# Substitutions in a nanobody modelled against a TACK group ferredoxin

An asparagine in a surface loop sits at the centre of the site on this target, a ferredoxin from the TACK group of archaea. The binder is a nanobody, and both chains are numbered sequentially rather than by an antibody scheme. All structures and outcomes here are computed predictions, not laboratory measurements.

Target: MAISVDIKACSGCGTCELVCALKHFGVHNPRKSAIRIMPPTSDRPWNVPVVCRQCAKPKCAEECPVNAIYKAEGGVVLVDQESCIGCRACAEACPFGAIFFHPEVLSPIKCDLCGGEPECVKWCPTGALSLKNPLALGDEARQRTARAMTGVLR

Starting binder: QVQLVESGGGLVQAGGSLRLSCAASGSFRSINSMGWYRQAPGKQRELVAVIKDNGSTYYADSVEGRSTISSDNAKNTVYLQLSSLKPEDTAVYYCNALVELLEHPGYRPRYWGQGTQVTVSS

Folding the sequences together gives this model.
Amino acid sequence: MAISVDIKACSGCGTCELVCALKHFGVHNPRKSAIRIMPPTSDRPWNVPVVCRQCAKPKCAEECPVNAIYKAEGGVVLVDQESCIGCRACAEACPFGAIFFHPEVLSPIKCDLCGGEPECVKWCPTGALSLKNPLALGDEARQRTARAMTGVLR
Amino acid sequence: QVQLVESGGGLVQAGGSLRLSCAASGSFRSINSMGWYRQAPGKQRELVAVIKDNGSTYYADSVEGRSTISSDNAKNTVYLQLSSLKPEDTAVYYCNALVELLEHPGYRPRYWGQGTQVTVSS
């Protein structure tokens, strides 16, 4: 399972950042959130929620020098905070930039799916976020590409 | 199921050496990495050393230069050689491993052993 993002539905409201930080750290600080909204730029005029994709072969786990990151039964990628040394190699290894750090937190801030009931999905007002099987995510991307190439909306 | 069994702990005099062993048993495809942690009375558990399946090693500063982690892949066993032991090395030493299961390819759950006591007397 992983958080699926429908970029076209995201309003950029930031509710997901606040509820995520509240769930995991008890604060409304979006800089302690495991999901981050990348705001529009002149070259990219839409919001992009960035969150861990729960990879089948997670680069973050492969590059962890101390075995602190692992893929648990059920498919979620977890961080053992007792083992973590704070080296940040995992953030450099993530191809999606979905691992964050905060000066007050030694270990990486990364989505753990909230134990299967993600607060960000629950509170997203537009339905841009959903909990889906990672294998289905690739198929959805391929279908979107195919539709775009055929001009079906025209 | 996967089990990790530590051995080789005991009482040793300061300046001495000790070799800890951790053997993995049970039903699994492969061991991705193994490591050693320790917990002294009244302290938090701390990392000692890790060896990954590609041969890479990591050592905590507290044991660098006095320890060697190695593996025997045929026996699914990892060893921690500690030398120049000090009373502050007294702790329960725990083995841990990331193990790829036969029934769930790609899953690499983490397993811990029960621990072995190392006591260093002055």
């Amino acid at each position: 399972m992983a958080i699926s993002v429908d970029i076209k539905a995201c309003s950029g409201c930031g509710t997901c950042e606040l509820v995520c930080a509240l769930k995991h750290f008890g604060v409304h600080n979006p800089r302690k959130s495991a999901i981050r909204i990348m705001p529009p730029t002149s070259d990219r005029p839409w919001n992009v929620p960035v969150v861990c994709r729960q990879c089948a072969k997670p680069k973050c786990a492969e590059e962890c020098p101390v075995n602190a990151i692992y893929k648990a039964e059920g498919g979620v990628v977890l961080v053992d905070q007792e083992s973590c040394i704070g080296c940040r190699a995992c953030a450099e290894a993530c191809p999606f930039g979905a691992i964050f750090f905060h000066p007050e937190v030694l270990s990486p801030i990364k989505c753990d799916l909230c134990g299967g009931e993600p607060e960000c999905v629950k509170w997203c007002p537009t339905g841009a976020l959903s909990l889906k099987n990672p294998l289905a995510l690739g198929d959805e991307a391929r279908q979107r590409t195919a539709r775009a190439m055929t001009g079906v909306l025209r | 199921q996967v089990q990790l069994v530590e051995s080789g702990g005991g009482l040793v005099q300061a300046g001495g050496s000790l070799r800890l062993s951790c053997a993995a048993s049970g039903s699994f495809r492969s061991i991705n990495s193994m490591g050693w942690y320790r917990q002294a009375p009244g302290k938090q558990r701390e990392l000692v050393a890790v060896i990954k399946d590609n041969g890479s090693t990591y050592y905590a500063d507290s044991v660098e230069g006095r320890s060697t982690i190695s593996s025997d892949n045929a026996k699914n066993t990892v060893y921690l050689q500690l030398s120049s032991l000090k009373p502050e090395d007294t702790a329960v030493y725990y083995c841990n491993a990331l193990v790829e299961l036969l029934e769930h390819p790609g899953y690499r759950p983490r397993y811990w052993g029960q621990g072995t006591q190392v006591t260093v007397s002055s």

That asparagine, Asn67, accepts or donates hydrogen bonds with binder Ser33 and Arg110. Beside it, target Val66 lies against binder Leu47, Val50 and Tyr58, while the binder's CDR3 loop follows the target from Tyr70 to Gly75.

## Step 1: Arg108Leu

Following Arg108Leu, the target is predicted to be bound about as well as by the starting design. This CDR3 residue hydrogen-bonds to target Lys71 backbone to backbone, which leucine does equally well. Nearby contacts shift without net benefit, and arginine stays.

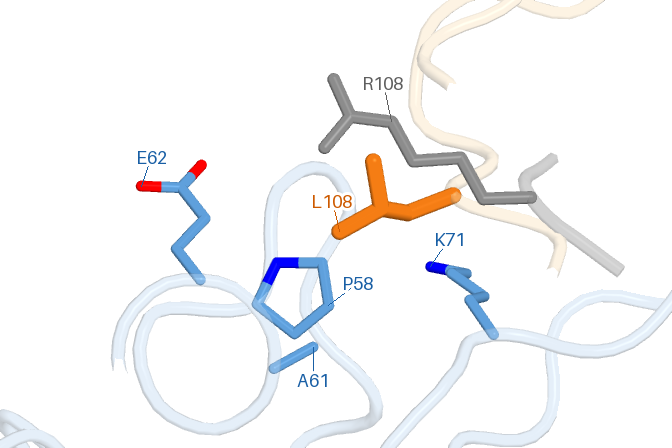
Arg108Leu near target Glu62 and Lys71, with the old side chain gray, the new one orange and target residues blue. Only one of the repeated predictions is pictured each time, with dashes for its possible hydrogen bonds; some don't hold up in repeat predictions, and the text doesn't count them.

## Step 2: Lys52His

The interface with Lys52His is likely worse than that of the best design so far. The CDR2 lysine hydrogen-bonds to the backbone of target Glu62, whereas the variant cannot be placed reliably. Histidine may be too short to reach, and lysine stays.

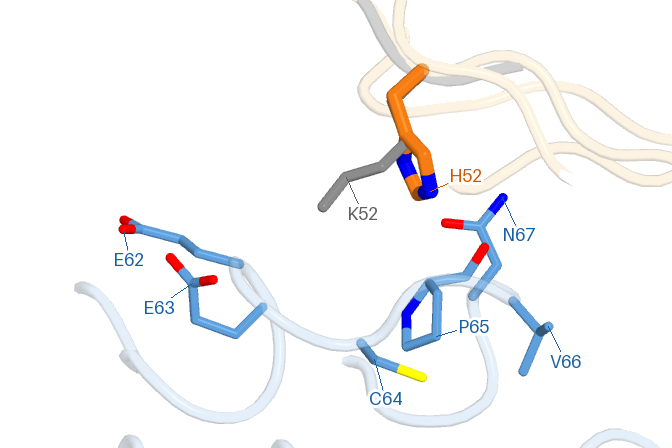
Lys52His, overlaid on the earlier pose, near target Glu62 through Asn67.

## Step 3: Tyr107Glu

With Tyr107Glu in place, the binder appears to match the best design so far in predicted binding. The CDR3 tyrosine lies across target Lys71, Glu73, Gly74 and Gly75. The variant's position is uncertain, so contacts cannot explain the tie, and tyrosine is retained.

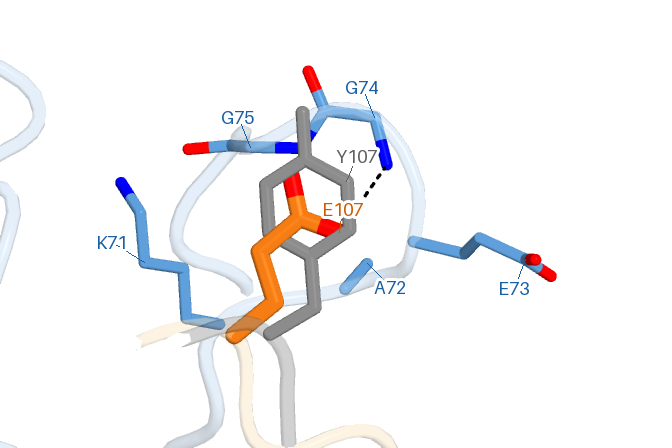
Tyr107Glu beside target Lys71 through Gly75.

## Step 4: Gly106Arg

Following Gly106Arg, predicted binding falls below that of the best design so far. This CDR3 glycine only grazes target Ala56 and Lys71, and the variant has no dependable binding geometry. The loop may need glycine's flexibility or small size, and the substitution is dropped.

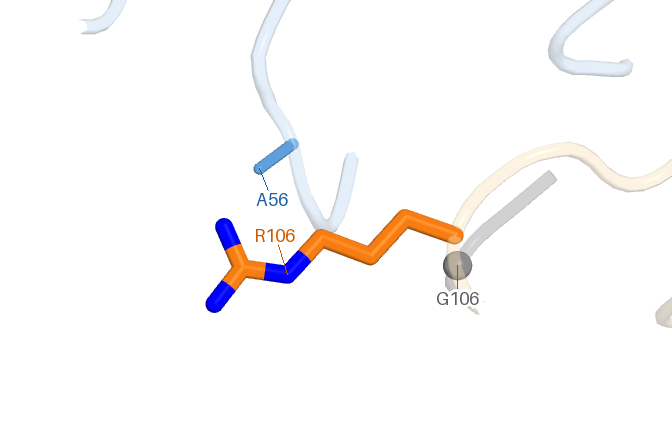
Gly106Arg, overlaid on the earlier pose, near target Ala56.

## Step 5: Met34Ala

The modelled interface with Met34Ala is better than that of the best design so far. Both CDR1 residues merely brush target Asn67, so the effect is probably indirect. Binder Lys52 gains a hydrogen bond to the target's Cys64 backbone, while binder Tyr58 leaves Pro65. Alanine is carried forward.

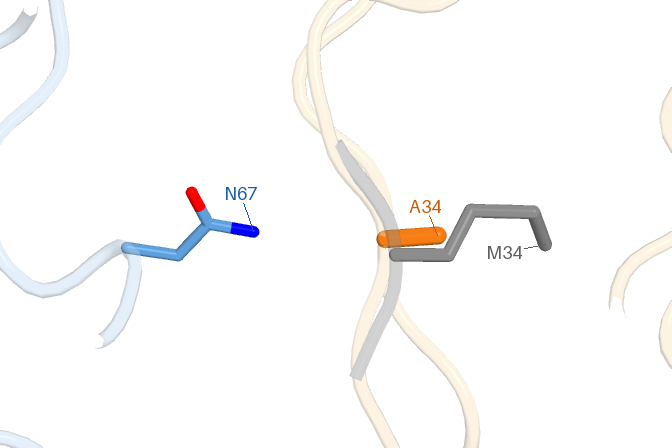
Met34Ala near target Asn67.

## Step 6: Gly35Val

With Gly35Val in place, the binder is predicted to fall far short of the best design so far. The CDR1 glycine makes marginal contact with target Asn67, and the variant finds no convincing pose. A branched side chain may crowd the target loop, and glycine stays.

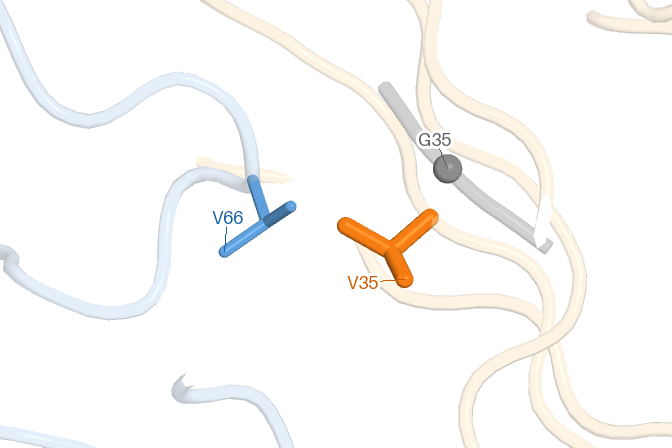
Gly35Val near target Val66.

## Step 7: Pro109Arg

Following Pro109Arg, the target is expected to be bound far better than by the best design so far. Proline in CDR3 simply rests against target Glu73, whereas arginine forms a salt bridge with it, a plausible source of the gain. Binder Tyr107 adds contact with Ala72 and Gly74, although Lys52 loses its bond to Glu62. Arginine is carried forward.

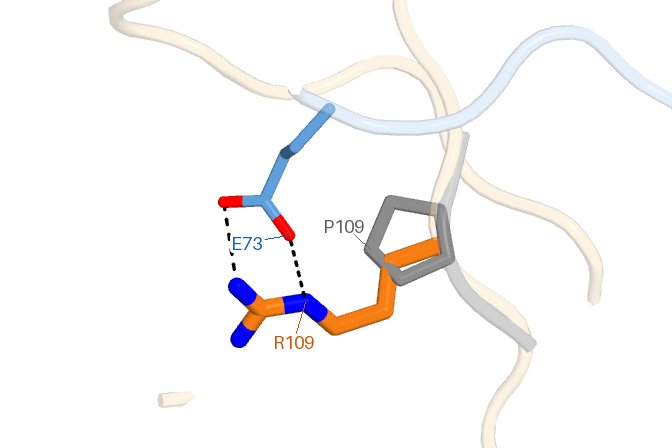
Pro109Arg beside target Glu73, with the old binder overlaid on the new pose.

## Step 8: Tyr107Thr

The interface with Tyr107Thr is likely worse than that of the best design so far. Tyrosine spans target Lys71 through Gly75, but the shorter threonine reaches only Ala72 and Glu73. Binder Leu98 also loses contact with Asn67. Reduced coverage may explain the decline, and tyrosine stays.

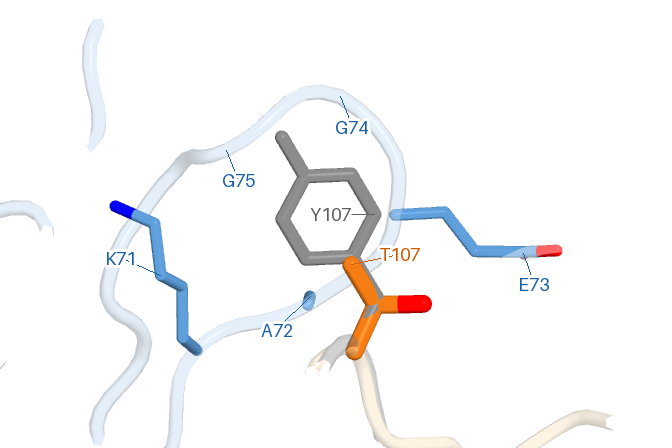
Tyr107Thr beside target Lys71 through Gly75.

## Step 9: Tyr58Phe

With Tyr58Phe in place, predicted binding roughly equals that of the best design so far. The CDR2 ring still covers target Val66 and Ile85 and now meets Pro65. The hydroxyl seems dispensable on this nonpolar patch, but without a gain, tyrosine is retained.

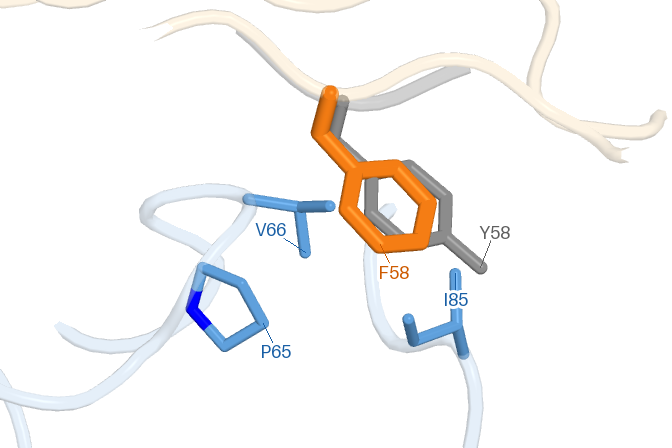
Tyr58Phe against target Pro65, Val66 and Ile85.

## Step 10: Tyr107Pro

Following Tyr107Pro, the target is predicted to be bound far worse than by the best design so far. Of the stretch that tyrosine covers, proline touches only Glu73. Binder Leu98 and Leu101 also lose contact with Asn67 and Glu73, respectively, suggesting that the rigid residue distorts CDR3. The substitution is dropped.

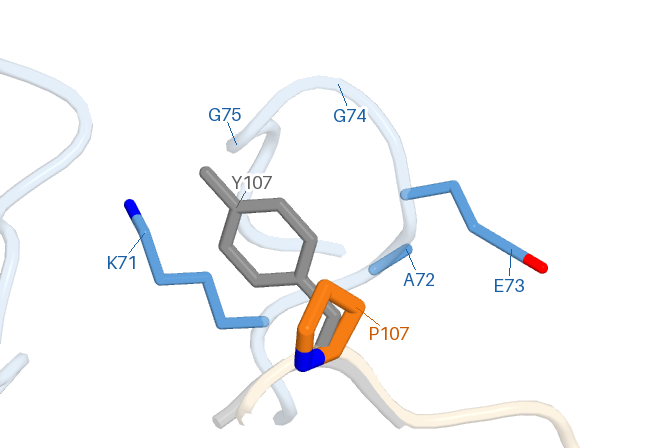
Tyr107Pro beside target Lys71 through Gly75.

## Step 11: Arg108Tyr

The computed interface with Arg108Tyr improves on that of the best design so far. Both residues lie against target Tyr70 and keep the backbone bond to Lys71, while binder Tyr107 loses Gly74. An aromatic ring may fit Tyr70 better, though the contacts do not establish this. Tyr108 is carried forward.

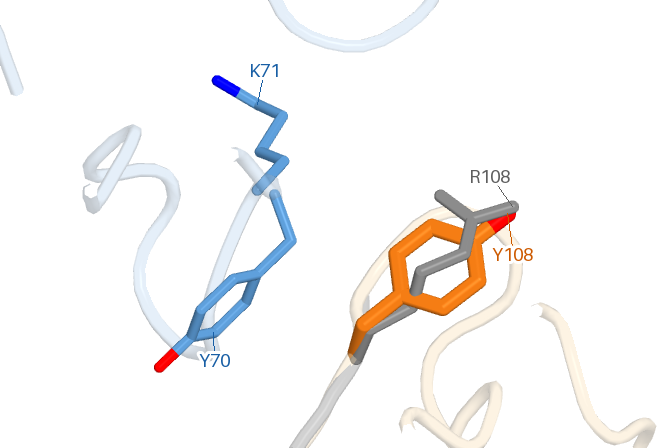
Arg108Tyr beside target Tyr70 and Lys71.

## Step 12: Asn32Gln + Gly106Pro + Tyr107His + Arg109Lys

With these substitutions in place, the binder appears in the model to underperform the best design so far. In CDR1, Gln32 loses asparagine's hydrogen bond to target Asn67. Pro106 and Lys109 make no stable target contact, removing the Glu73 salt bridge, and His107 covers only Ala72 and Glu73. No single cause is isolated, and none of the set is kept.

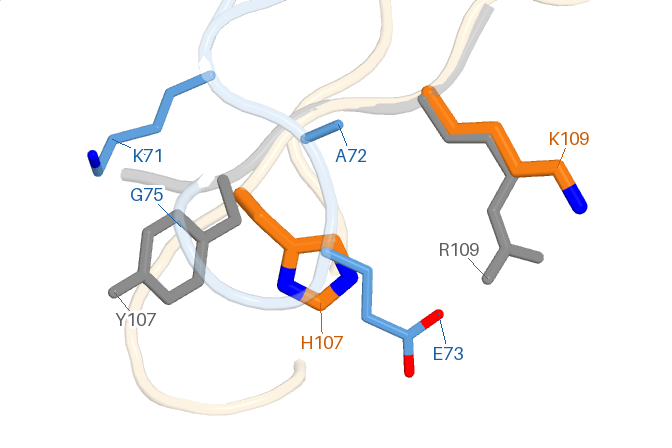
Tyr107His and Arg109Lys near target Lys71, Ala72, Glu73 and Gly75.

## Step 13: Asn32His + Tyr58Leu + Tyr108Asp + Arg109Lys

Following this set, predicted binding is weaker than for the best design so far. His32 loses the bond to target Asn67, Leu58 only skims the nonpolar patch, and Lys109 again fails to pair with Glu73. Asp108 preserves the Tyr70 and Lys71 contacts. New framework contacts with target Ser83 and Ile85 evidently do not compensate, and the set is dropped.

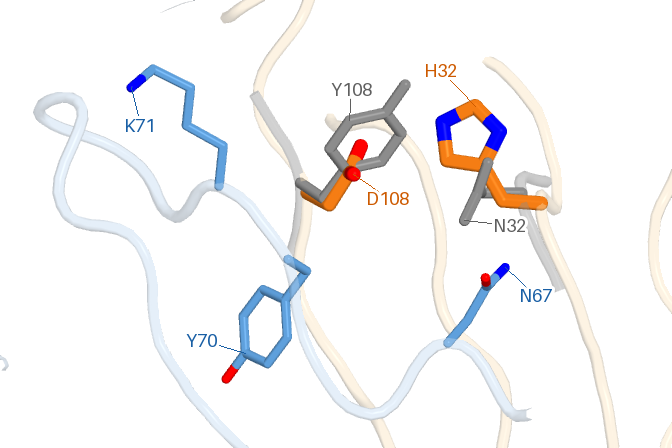
Tyr108Asp and Asn32His near target Asn67, Tyr70 and Lys71.

## Step 14: Ser33His + Tyr58His + Gly106Lys + Tyr108Asp

The interface with this set is likely far worse than that of the best design so far, and the binder cannot be positioned reliably. Histidines replace the small serine bonded to target Asn67 and the ring covering Val66 and Ile85, while both CDR3 changes add charge near Lys71. Any of these could contribute, and none is kept.

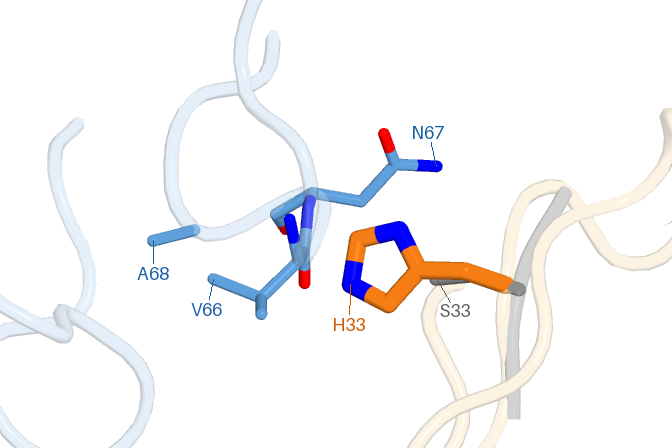
Ser33His, overlaid on the earlier pose, near target Val66, Asn67 and Ala68.

## Step 15: Tyr58Glu + Gly106Ile + Tyr108Trp + Arg109Trp

With this set in place, the binder is predicted to perform far below the best design so far, with no trustworthy pose. Glu58 puts charge where a ring met nonpolar residues, Ile106 and Trp108 add bulk, and Trp109 cannot form the salt bridge to target Glu73. These effects cannot be separated, and the set is dropped.

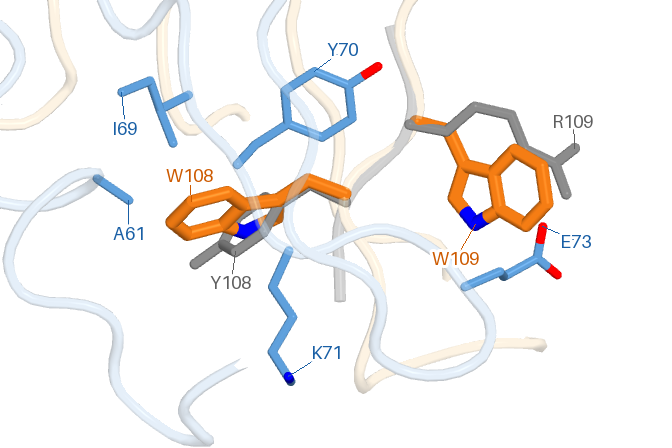
Tyr108Trp and Arg109Trp, overlaid on the earlier pose, near target Tyr70, Lys71 and Glu73.

## Step 16: Asn32Ser + Ala34Met + His104Lys + Tyr107His

Following this set, the target is predicted to be bound better than by the best design so far. Ser32 preserves the hydrogen bond to target Asn67, although Lys52 loses its own. In CDR3, Lys104 keeps histidine's contact with Glu73 and adds a bond to its backbone. His107 covers Lys71 through Glu73 but not Gly75, and the restored Met34, like alanine, makes no lasting target contact. The gain belongs to the whole set, which is kept.

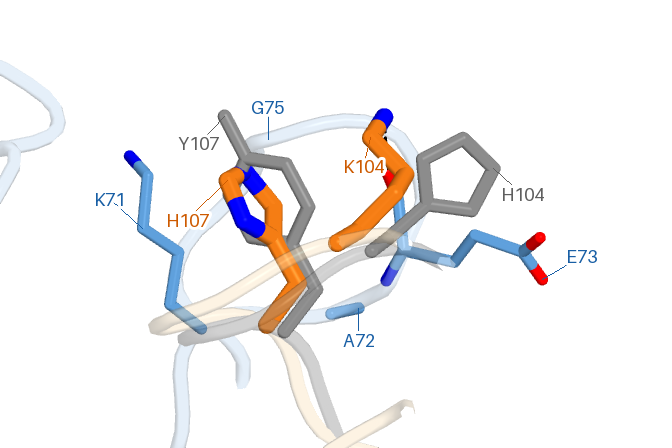
Tyr107His and His104Lys near target Lys71, Ala72, Glu73 and Gly75.

## The resulting design and what the target favors

The best design overall carries Asn32Ser + His104Lys + Tyr107His + Arg108Tyr + Pro109Arg. Its interface is modelled with confidence, and its predicted binding is far better than that of the start.

Final binder: QVQLVESGGGLVQAGGSLRLSCAASGSFRSISSMGWYRQAPGKQRELVAVIKDNGSTYYADSVEGRSTISSDNAKNTVYLQLSSLKPEDTAVYYCNALVELLEKPGHYRRYWGQGTQVTVSS

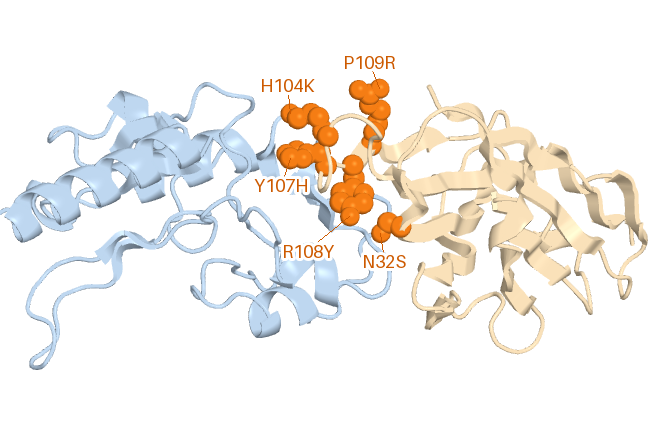
The final complex, with the target pale blue, the binder pale orange and side chains that differ from the start as orange spheres.

The predictions favor compact polar side chains at binder positions 32 and 33 to hydrogen-bond with target Asn67, and a lysine at 52 to reach the Glu62 and Cys64 backbone. Target Val66 and Ile85 suit an aromatic ring at 58, with Leu47 and Val50 also covering Val66.

The target's acidic residues are met by basic ones: Arg109 and Lys104 at Glu73, Arg110 at Asp80, and Arg45 at Glu82. Only Arg109 is introduced alone, and it brings the largest predicted gain. Position 108 bonds to target Lys71 through its backbone and tolerates some variety, with tyrosine preferred beside Tyr70. At 107, tyrosine or histidine covers Lys71 through Glu73, while the tie with glutamate remains uncertain.

The predictions disfavor valine in place of Gly35, arginine in place of Gly106, histidine at 52, and threonine or especially proline at 107. Lysine at 109, tried only in combinations, does not reproduce arginine's salt bridge.